# Reshaping a nanobody interface with archease

The target is archease from Thermodesulfobacteriota, possibly a single domain of the protein.

Target sequence: MNRELYRYNFDSKVPIRDIEESLLLAVLAAESLHGRSLVRLDASFCLDSHKRSCVVDAATEVGRAIARIFTGFLTREFGEEAFQVERVGDGPVIGPELKATGAA

Starting nanobody, numbered sequentially like the target: QVQLVESGGGSVQAGGSLRLSCAASGYTLSSYSMGWFRQAPGKEREGVAALNSKLDSPYYADSVKGRFTVSLDNAKNTVYLQMNSLKPEDTALYYCAAGEGIFAGFIPPEFFDYWGQGTQVTVSA

In silico complex, binder last:
Amino acid sequence: MNRELYRYNFDSKVPIRDIEESLLLAVLAAESLHGRSLVRLDASFCLDSHKRSCVVDAATEVGRAIARIFTGFLTREFGEEAFQVERVGDGPVIGPELKATGAA
Amino acid sequence: QVQLVESGGGSVQAGGSLRLSCAASGYTLSSYSMGWFRQAPGKEREGVAALNSKLDSPYYADSVKGRFTVSLDNAKNTVYLQMNSLKPEDTALYYCAAGEGIFAGFIPPEFFDYWGQGTQVTVSA
Repeated sequence: MNRELYRYNFDSKVPIRDIEESLLLAVLAAESLHGRSLVRLDASFCLDSHKRSCVVDAATEVGRAIARIFTGFLTREFGEEAFQVERVGDGPVIGPELKATGAA
Repeated sequence: QVQLVESGGGSVQAGGSLRLSCAASGYTLSSYSMGWFRQAPGKEREGVAALNSKLDSPYYADSVKGRFTVSLDNAKNTVYLQMNSLKPEDTALYYCAAGEGIFAGFIPPEFFDYWGQGTQVTVSA
């Protein structure tokens, strides 16, 4: 399983508290799918509120679930134009960006 | 203004224990993620342990797992690092750090905006 990083940058108009809540809800949803113990073991992410950026490690099943659910929440609540997300692999594979910036 | 003040460092023989404290002022710890870092002479600063009050998933470096415990006392606005079974390799200057946001699984040092002055821990053989 290759390491995959999802890197998010958020538009200044999106409240940071809403971003934080969306991420925490995605973690809770992952717990419902995979159990608390596996999420505690495998979850790997960092939301930097000051820099308005987030990195989620999606190399594990838990991490992939968190990234997908988080992205879905952001898109539903704020639209695709409210953030940029790119997939950044490490190690053997660096894939193309998962999602290009939407319309400005 | 956010300020972090470490205490509890000192000298101890191998196998001993110490508890580091980091008292925070100018913000509420429940709004921040807190970490402990250390730096030995001639080495890069490394993350030791960290937590966020909104997530029940503390981070520990592999070298300290099972020996160190990080905890938060919201009433005292203080984060602790309980260090047990200390080894000479644990000798370092220990720093408390705080950053806005949440994390799990890893802690980049650039996440942290506020740093204490450090407290020395020395473990003799």

None of these binders has been made or assayed, so every structure and every effect on binding is a prediction.

## CDR3 along the target's strand

The first candidate carries G101A in the binder's CDR3, where the glycine only grazes target E20, L47 and S49. It comes out behind the starting design in the prediction. The alanine brushes C46, L47 and D48, the binder shifts its seat, and neighbouring binder residue I102 loses touch with target L23, L24 and F45. Even a methyl group seems enough to disturb the loop here, so the starting design remains the parent.

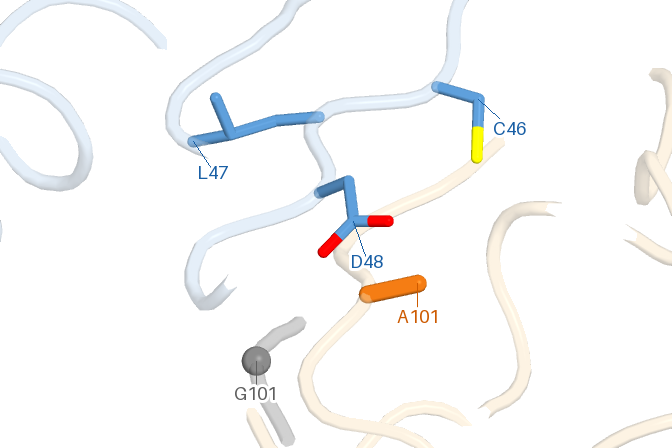
G101A beside target C46, L47 and D48, with the old binder laid onto the new pose, the old side chain in gray, the new one in orange and target residues in blue. The close-ups each come from a single predicted structure, whose polar contacts are dashed; the description keeps to bonds found in a majority of the models.

F103Y adds a hydroxyl to a binder ring that rests against target C46. The mutation is predicted to be severely damaging. The tyrosine still reaches C46, but the binder moves, and its D56 loses both the salt bridge and the backbone hydrogen bond to target R40. The site may dislike the extra length or polarity, though the local contact does not show why.

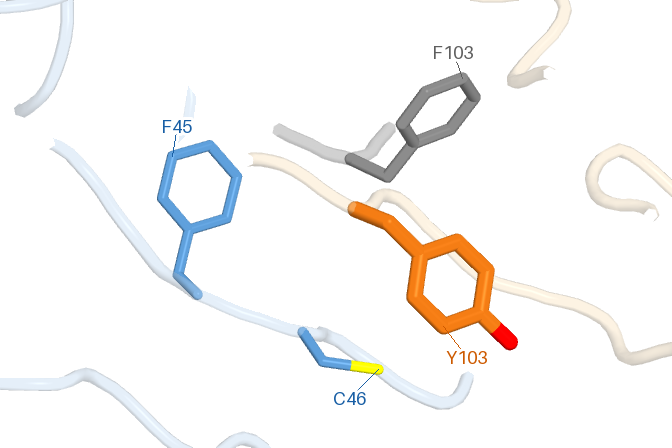
F103Y with target F45 and C46.

F111Y makes the same substitution at a phenylalanine lying against target C46 and D48. This candidate ranks far worse, and the prediction cannot place it reliably on the target. There are thus no new contacts to interpret; one possibility is that the hydroxyl would be buried without a hydrogen-bonding partner.

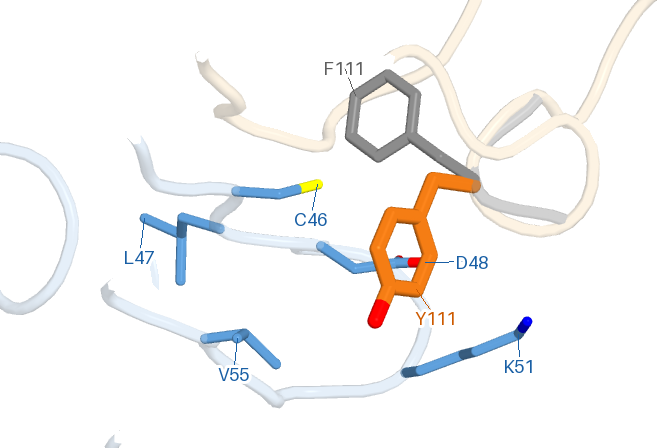
F111Y laid onto the earlier design's pose, with target C46, L47, D48, K51 and V55.

P108E replaces a binder proline that also leans on target C46, and the candidate comes out far behind in the prediction. The glutamate finds no lasting partner. Elsewhere in CDR3, E100 loses its backbone hydrogen bond to target S49, and I102 lets go of L23 and F45. Proline restricts the backbone, so it probably helps shape the loop as well as providing a nonpolar contact.

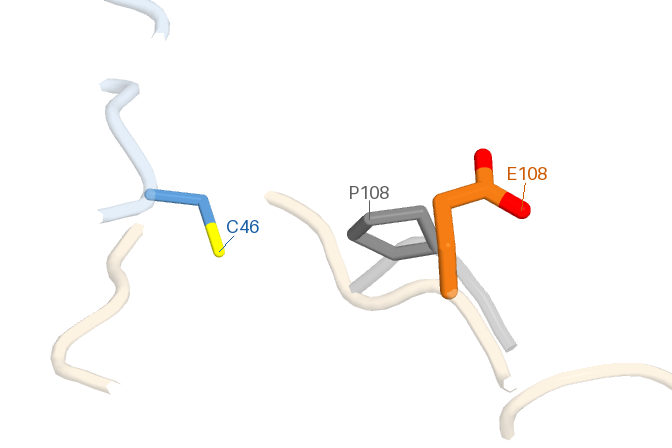
P108E with target C46.

I102E changes a residue that sits between a target helix and the strand, touching E20, L23, L24, F45 and L47 while its backbone hydrogen-bonds to that of L47. It ranks far worse than the parent, and no dependable binding arrangement emerges. A carboxylate would have to give up its water among mostly hydrophobic side chains, and would also lie near the like charge of E20.

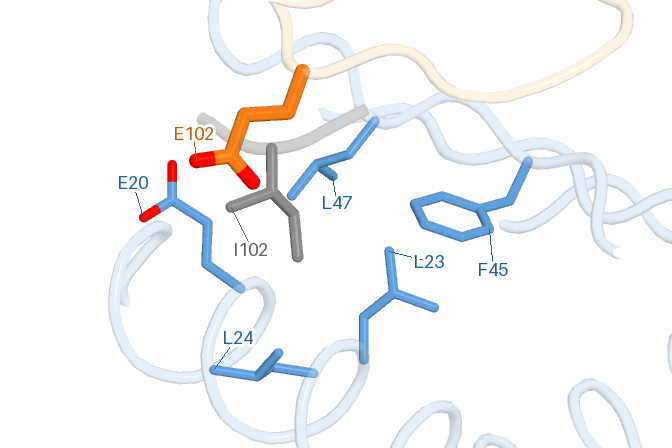
I102E with target E20, L23, L24, F45 and L47.

I102N puts a neutral amide in place of the same isoleucine, against the same leucines and F45. This too is predicted to be severely damaging, with the binder's position again uncertain. Charge alone therefore cannot account for both failures. The simpler inference is that this patch needs a hydrocarbon side chain.

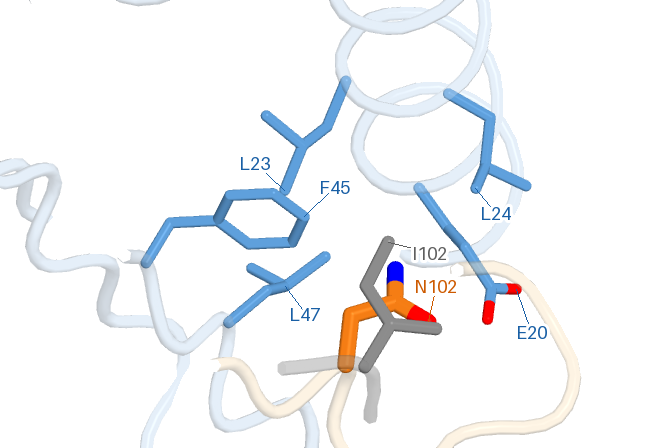
I102N laid onto the earlier design's pose, with target E20, L23, L24, F45 and L47.

G101R brings a long, positive side chain to the glycine that skims target E20, L47 and S49. The candidate falls far behind in the prediction and yields no trustworthy model of the complex. Arginine might in principle pair with E20, but together with the alanine result this suggests a position with little room, or a backbone shape that glycine adopts best. The parent is still the starting design.

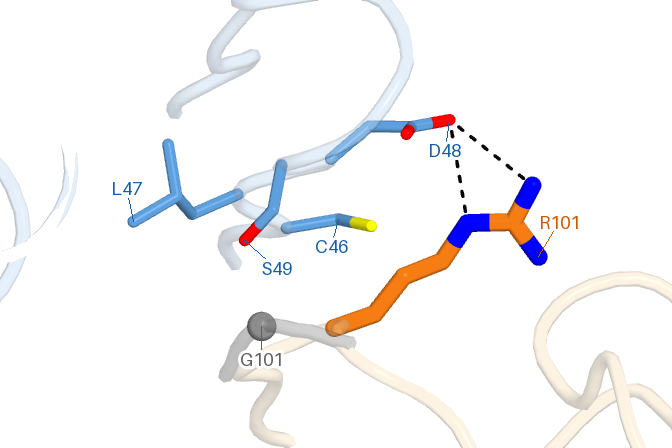
G101R with target C46, L47, D48 and S49.

## The target's helices and the two binding loops

K54R lies in the binder's CDR2, where the lysine touches target E20 and L24 and forms a salt bridge with E20. The mutation is predicted to be advantageous, and this candidate becomes the parent. The arginine keeps the L24 contact and pairs with E21 in this model. Its longer reach and broad guanidinium group probably suit a helix face with adjacent glutamates better than lysine's single amine does.

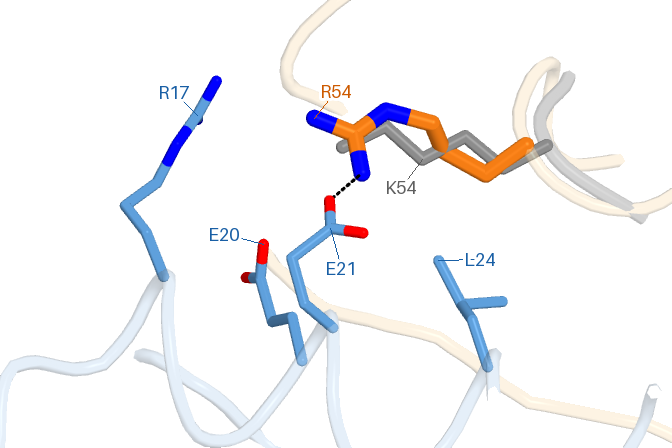
K54R with target R17, E20, E21 and L24.

I102E is now made in the R54 parent, whose isoleucine contacts target E20, L24 and F45 and keeps its backbone bond to L47. Once more it ranks far worse, without a reliable placement. The change in CDR2 evidently does not offset the likely cost of pushing an acid into this hydrophobic patch.

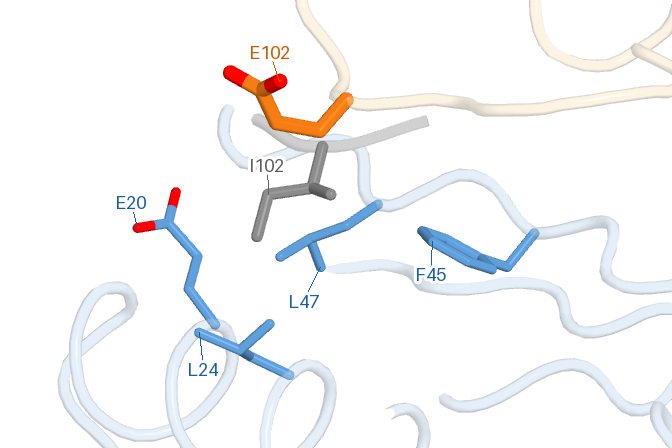
I102E with target E20, L24, F45 and L47.

F106V shortens a CDR3 side chain that, in this parent, lies across target F45, C46 and I94. The candidate comes out behind in the prediction. Valine makes only glancing contact with S44, I94 and G95, and binder E100 no longer presses against target S49. Although still hydrophobic, valine is probably too short to cover the surface that the ring reached.

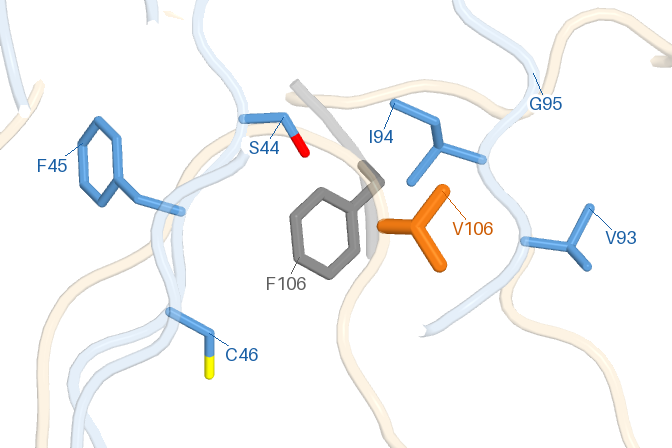
F106V with target S44, F45, C46, V93, I94 and G95.

S57Y changes a CDR2 serine that has only a faint contact with target R40. It ranks better and is carried forward alongside R54. The tyrosine settles against V27, V39, R40 and A43 and hydrogen-bonds to E31. Binder D56 also picks up a salt bridge to target R36, while E100 loses its close contact with S49. The likely gain is that the ring covers nonpolar surface the serine left unused, and its hydroxyl has a partner waiting.

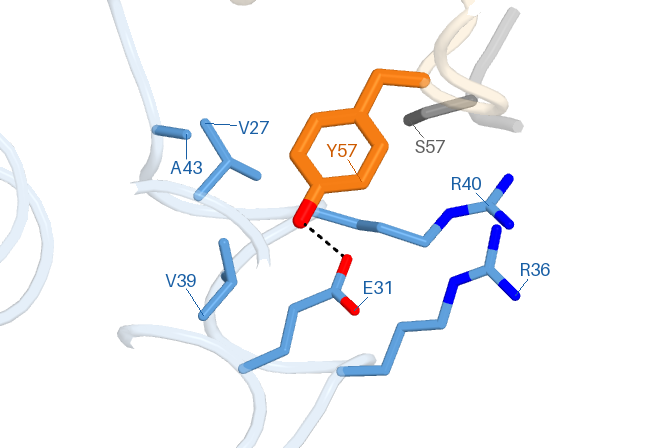
S57Y with target V27, E31, R36, V39, R40 and A43.

G101R is made in the R54/Y57 parent, where the glycine still lightly touches target E20, L47 and S49. The mutation is predicted to be severely damaging, and again the binder cannot be positioned with any certainty. Whatever constrains this part of CDR3 seems to persist despite the added CDR2 contacts.

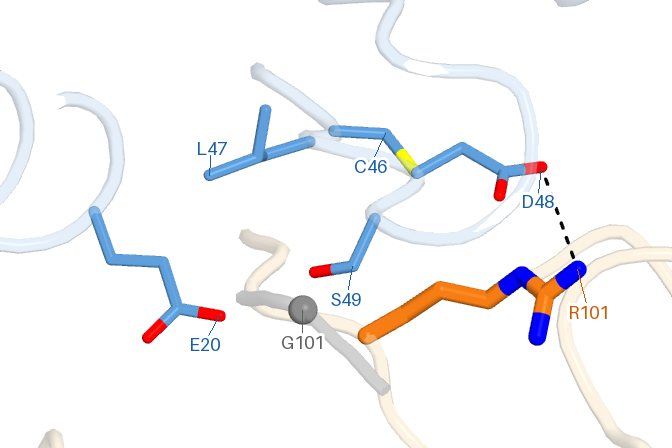
G101R with target E20, C46, L47, D48 and S49.

L55N exchanges a CDR2 leucine resting on target L24 and F45 for a polar residue of similar size. It is predicted to be tolerated, ranking about level with the parent, which is kept. The asparagine retains L24 and gives up F45, while binder S31 gains a hydrogen bond to target E20. Those changes may offset each other, or position 55 may be more peripheral to this hydrophobic patch than position 102.

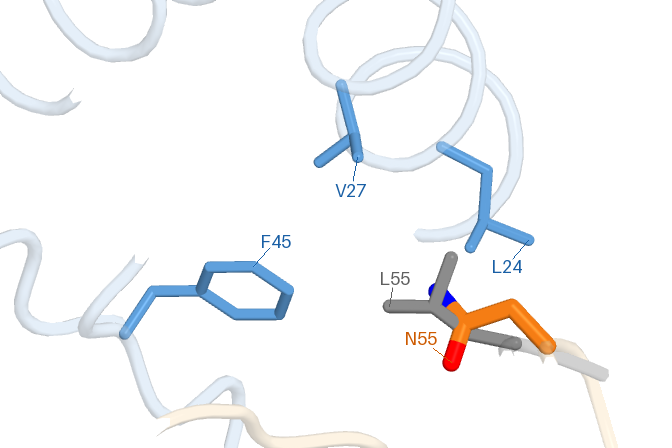
L55N with target L24, V27 and F45.

## CDR3 between target A43 and S49

F103I replaces the binder ring on target C46 with a smaller, branched hydrocarbon. The candidate comes out ahead in the prediction and becomes the parent, now carrying K54R/S57Y/F103I. The isoleucine still touches C46. Binder E100 gains a salt bridge to target R17 and regains close contact with S49, while A104 loses A43. Taken with the tyrosine result, this suggests that a compact nonpolar residue lets the loop sit more comfortably, although the contact at 103 itself does not explain the gain.

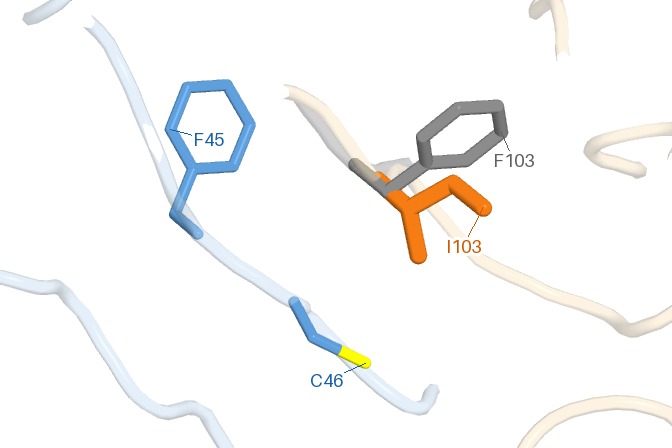
F103I with target F45 and C46.

E100S removes a binder glutamate that pairs with target R17, lies near the like charge of E20, and both touches S49 and bonds to it backbone to backbone. The prediction shows essentially no change, so the parent stays. Serine keeps only the backbone bond. Binder I102 regains target L23, while R54, which reaches both E20 and E21 in this parent, loses E20. Giving up the attraction to R17 may be balanced by relief from the repulsion with E20.

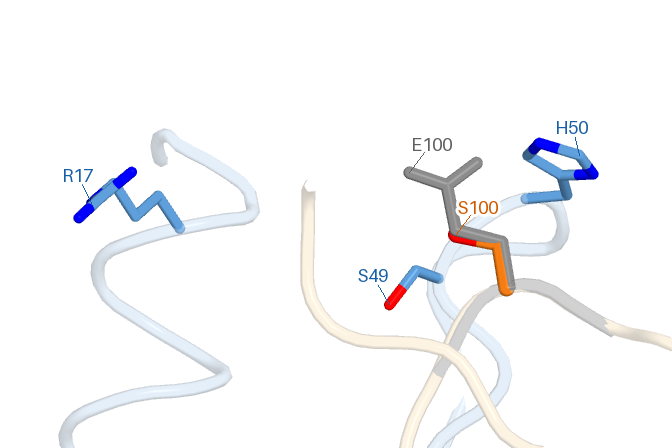
E100S with target R17, S49 and H50.

E100D keeps the charge but shortens the side chain that reaches target R17 and lies by E20 and S49. It ranks about the same and is not carried forward. The aspartate preserves both kinds of contact with S49 and stays near E20, but misses R17; binder R54 also loses its bridge to E21. Since this variant retains the unfavorable neighbour at no evident cost, neither charge interaction seems to count for much. What all three residues at 100 share is the backbone bond to S49.

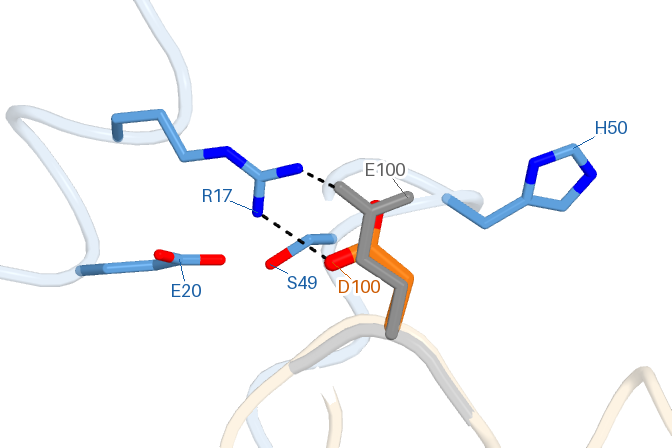
E100D with target R17, E20, S49 and H50.

G101F places an aromatic ring at the glycine that just brushes target E20, L47 and S49. It comes out far behind the parent in the prediction. The ring makes only marginal contact with C46 through S49, and the disturbance spreads: binder D56 and E100 lose their salt bridges to target R40 and R17, and Y57 loses A43. Small, charged and aromatic replacements have all ranked worse, which points to a need for glycine's size or backbone freedom.

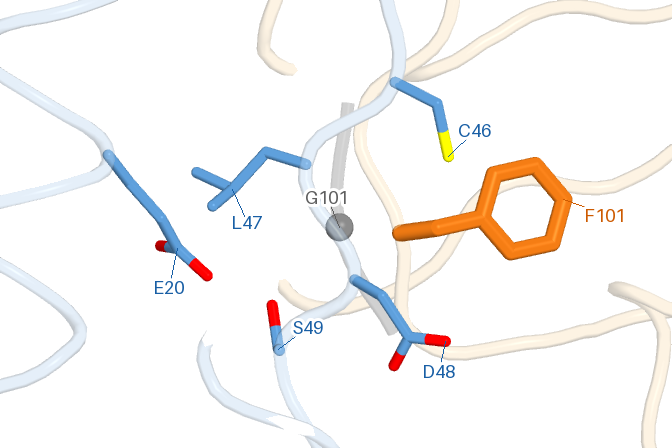
G101F with target E20, C46, L47, D48 and S49.

A104V enlarges a binder alanine that touches target F45 and hydrogen-bonds to its backbone. The mutation is predicted to be tolerated, with no clear advantage, and the parent is retained. Valine keeps both interactions and adds A43, and binder S31 bonds to target E20. Against that, L55 loses F45, Y57 loses A43 and E100 loses R17. The larger side chain appears mainly to redistribute contacts, taking up surface that CDR2 already covered.

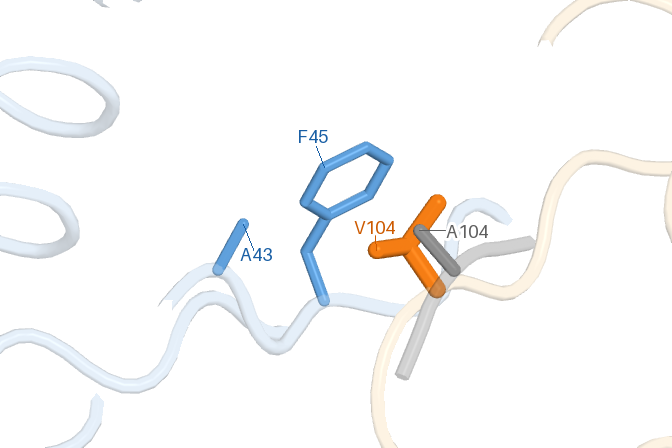
A104V with target A43 and F45.

## The complex as a whole

The best design carries K54R/S57Y/F103I. It ranks far better than the starting nanobody, and its interface is predicted with confidence.

Final sequence: QVQLVESGGGSVQAGGSLRLSCAASGYTLSSYSMGWFRQAPGKEREGVAALNSRLDYPYYADSVKGRFTVSLDNAKNTVYLQMNSLKPEDTALYYCAAGEGIIAGFIPPEFFDYWGQGTQVTVSA

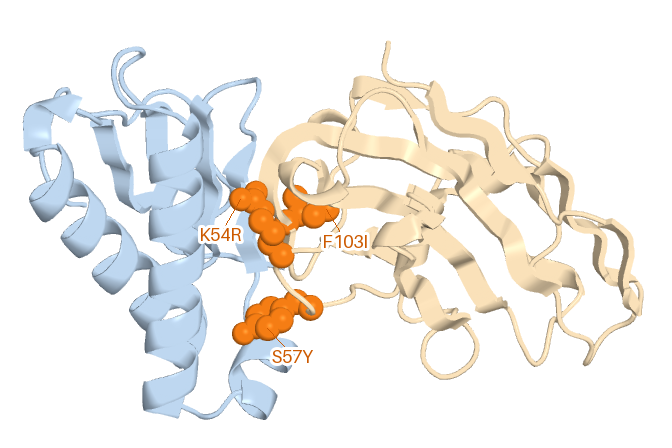
The whole final complex, with the target in pale blue, the binder in pale orange and the side chains that differ from the start as orange spheres.

## What this target wants from a binder

The predictions favor a CDR3 that runs along the target's strand, with binder positions 100, 102 and 104 bonding backbone to backbone with target S49, L47 and F45. The side chains at 100 and 104 allow some latitude, at least to serine or aspartate and to valine respectively. Position 101 is best left as glycine, and 102 needs a hydrophobic residue such as isoleucine against target L24 and L47.

Around target F45 and C46, the models prefer a nonpolar cluster: a compact isoleucine at binder position 103, a full aromatic ring at 106, proline at 108 and phenylalanine at 111.

On the helices, they favor arginine at binder position 54 to meet target E20 and E21, and tyrosine at 57 to cover V27, V39, R40 and A43 while bonding to E31. Binder D56 pairs with R40, though it was never varied, and position 55 accepts either leucine or asparagine.

The changes to avoid, according to the predictions, are adding a side chain at 101, making 102 polar, shrinking 106, putting an acid at 108 and adding a hydroxyl to the rings at 103 or 111. Tyrosine pays off in these models at 57, where it has both surface to cover and a partner for its hydroxyl.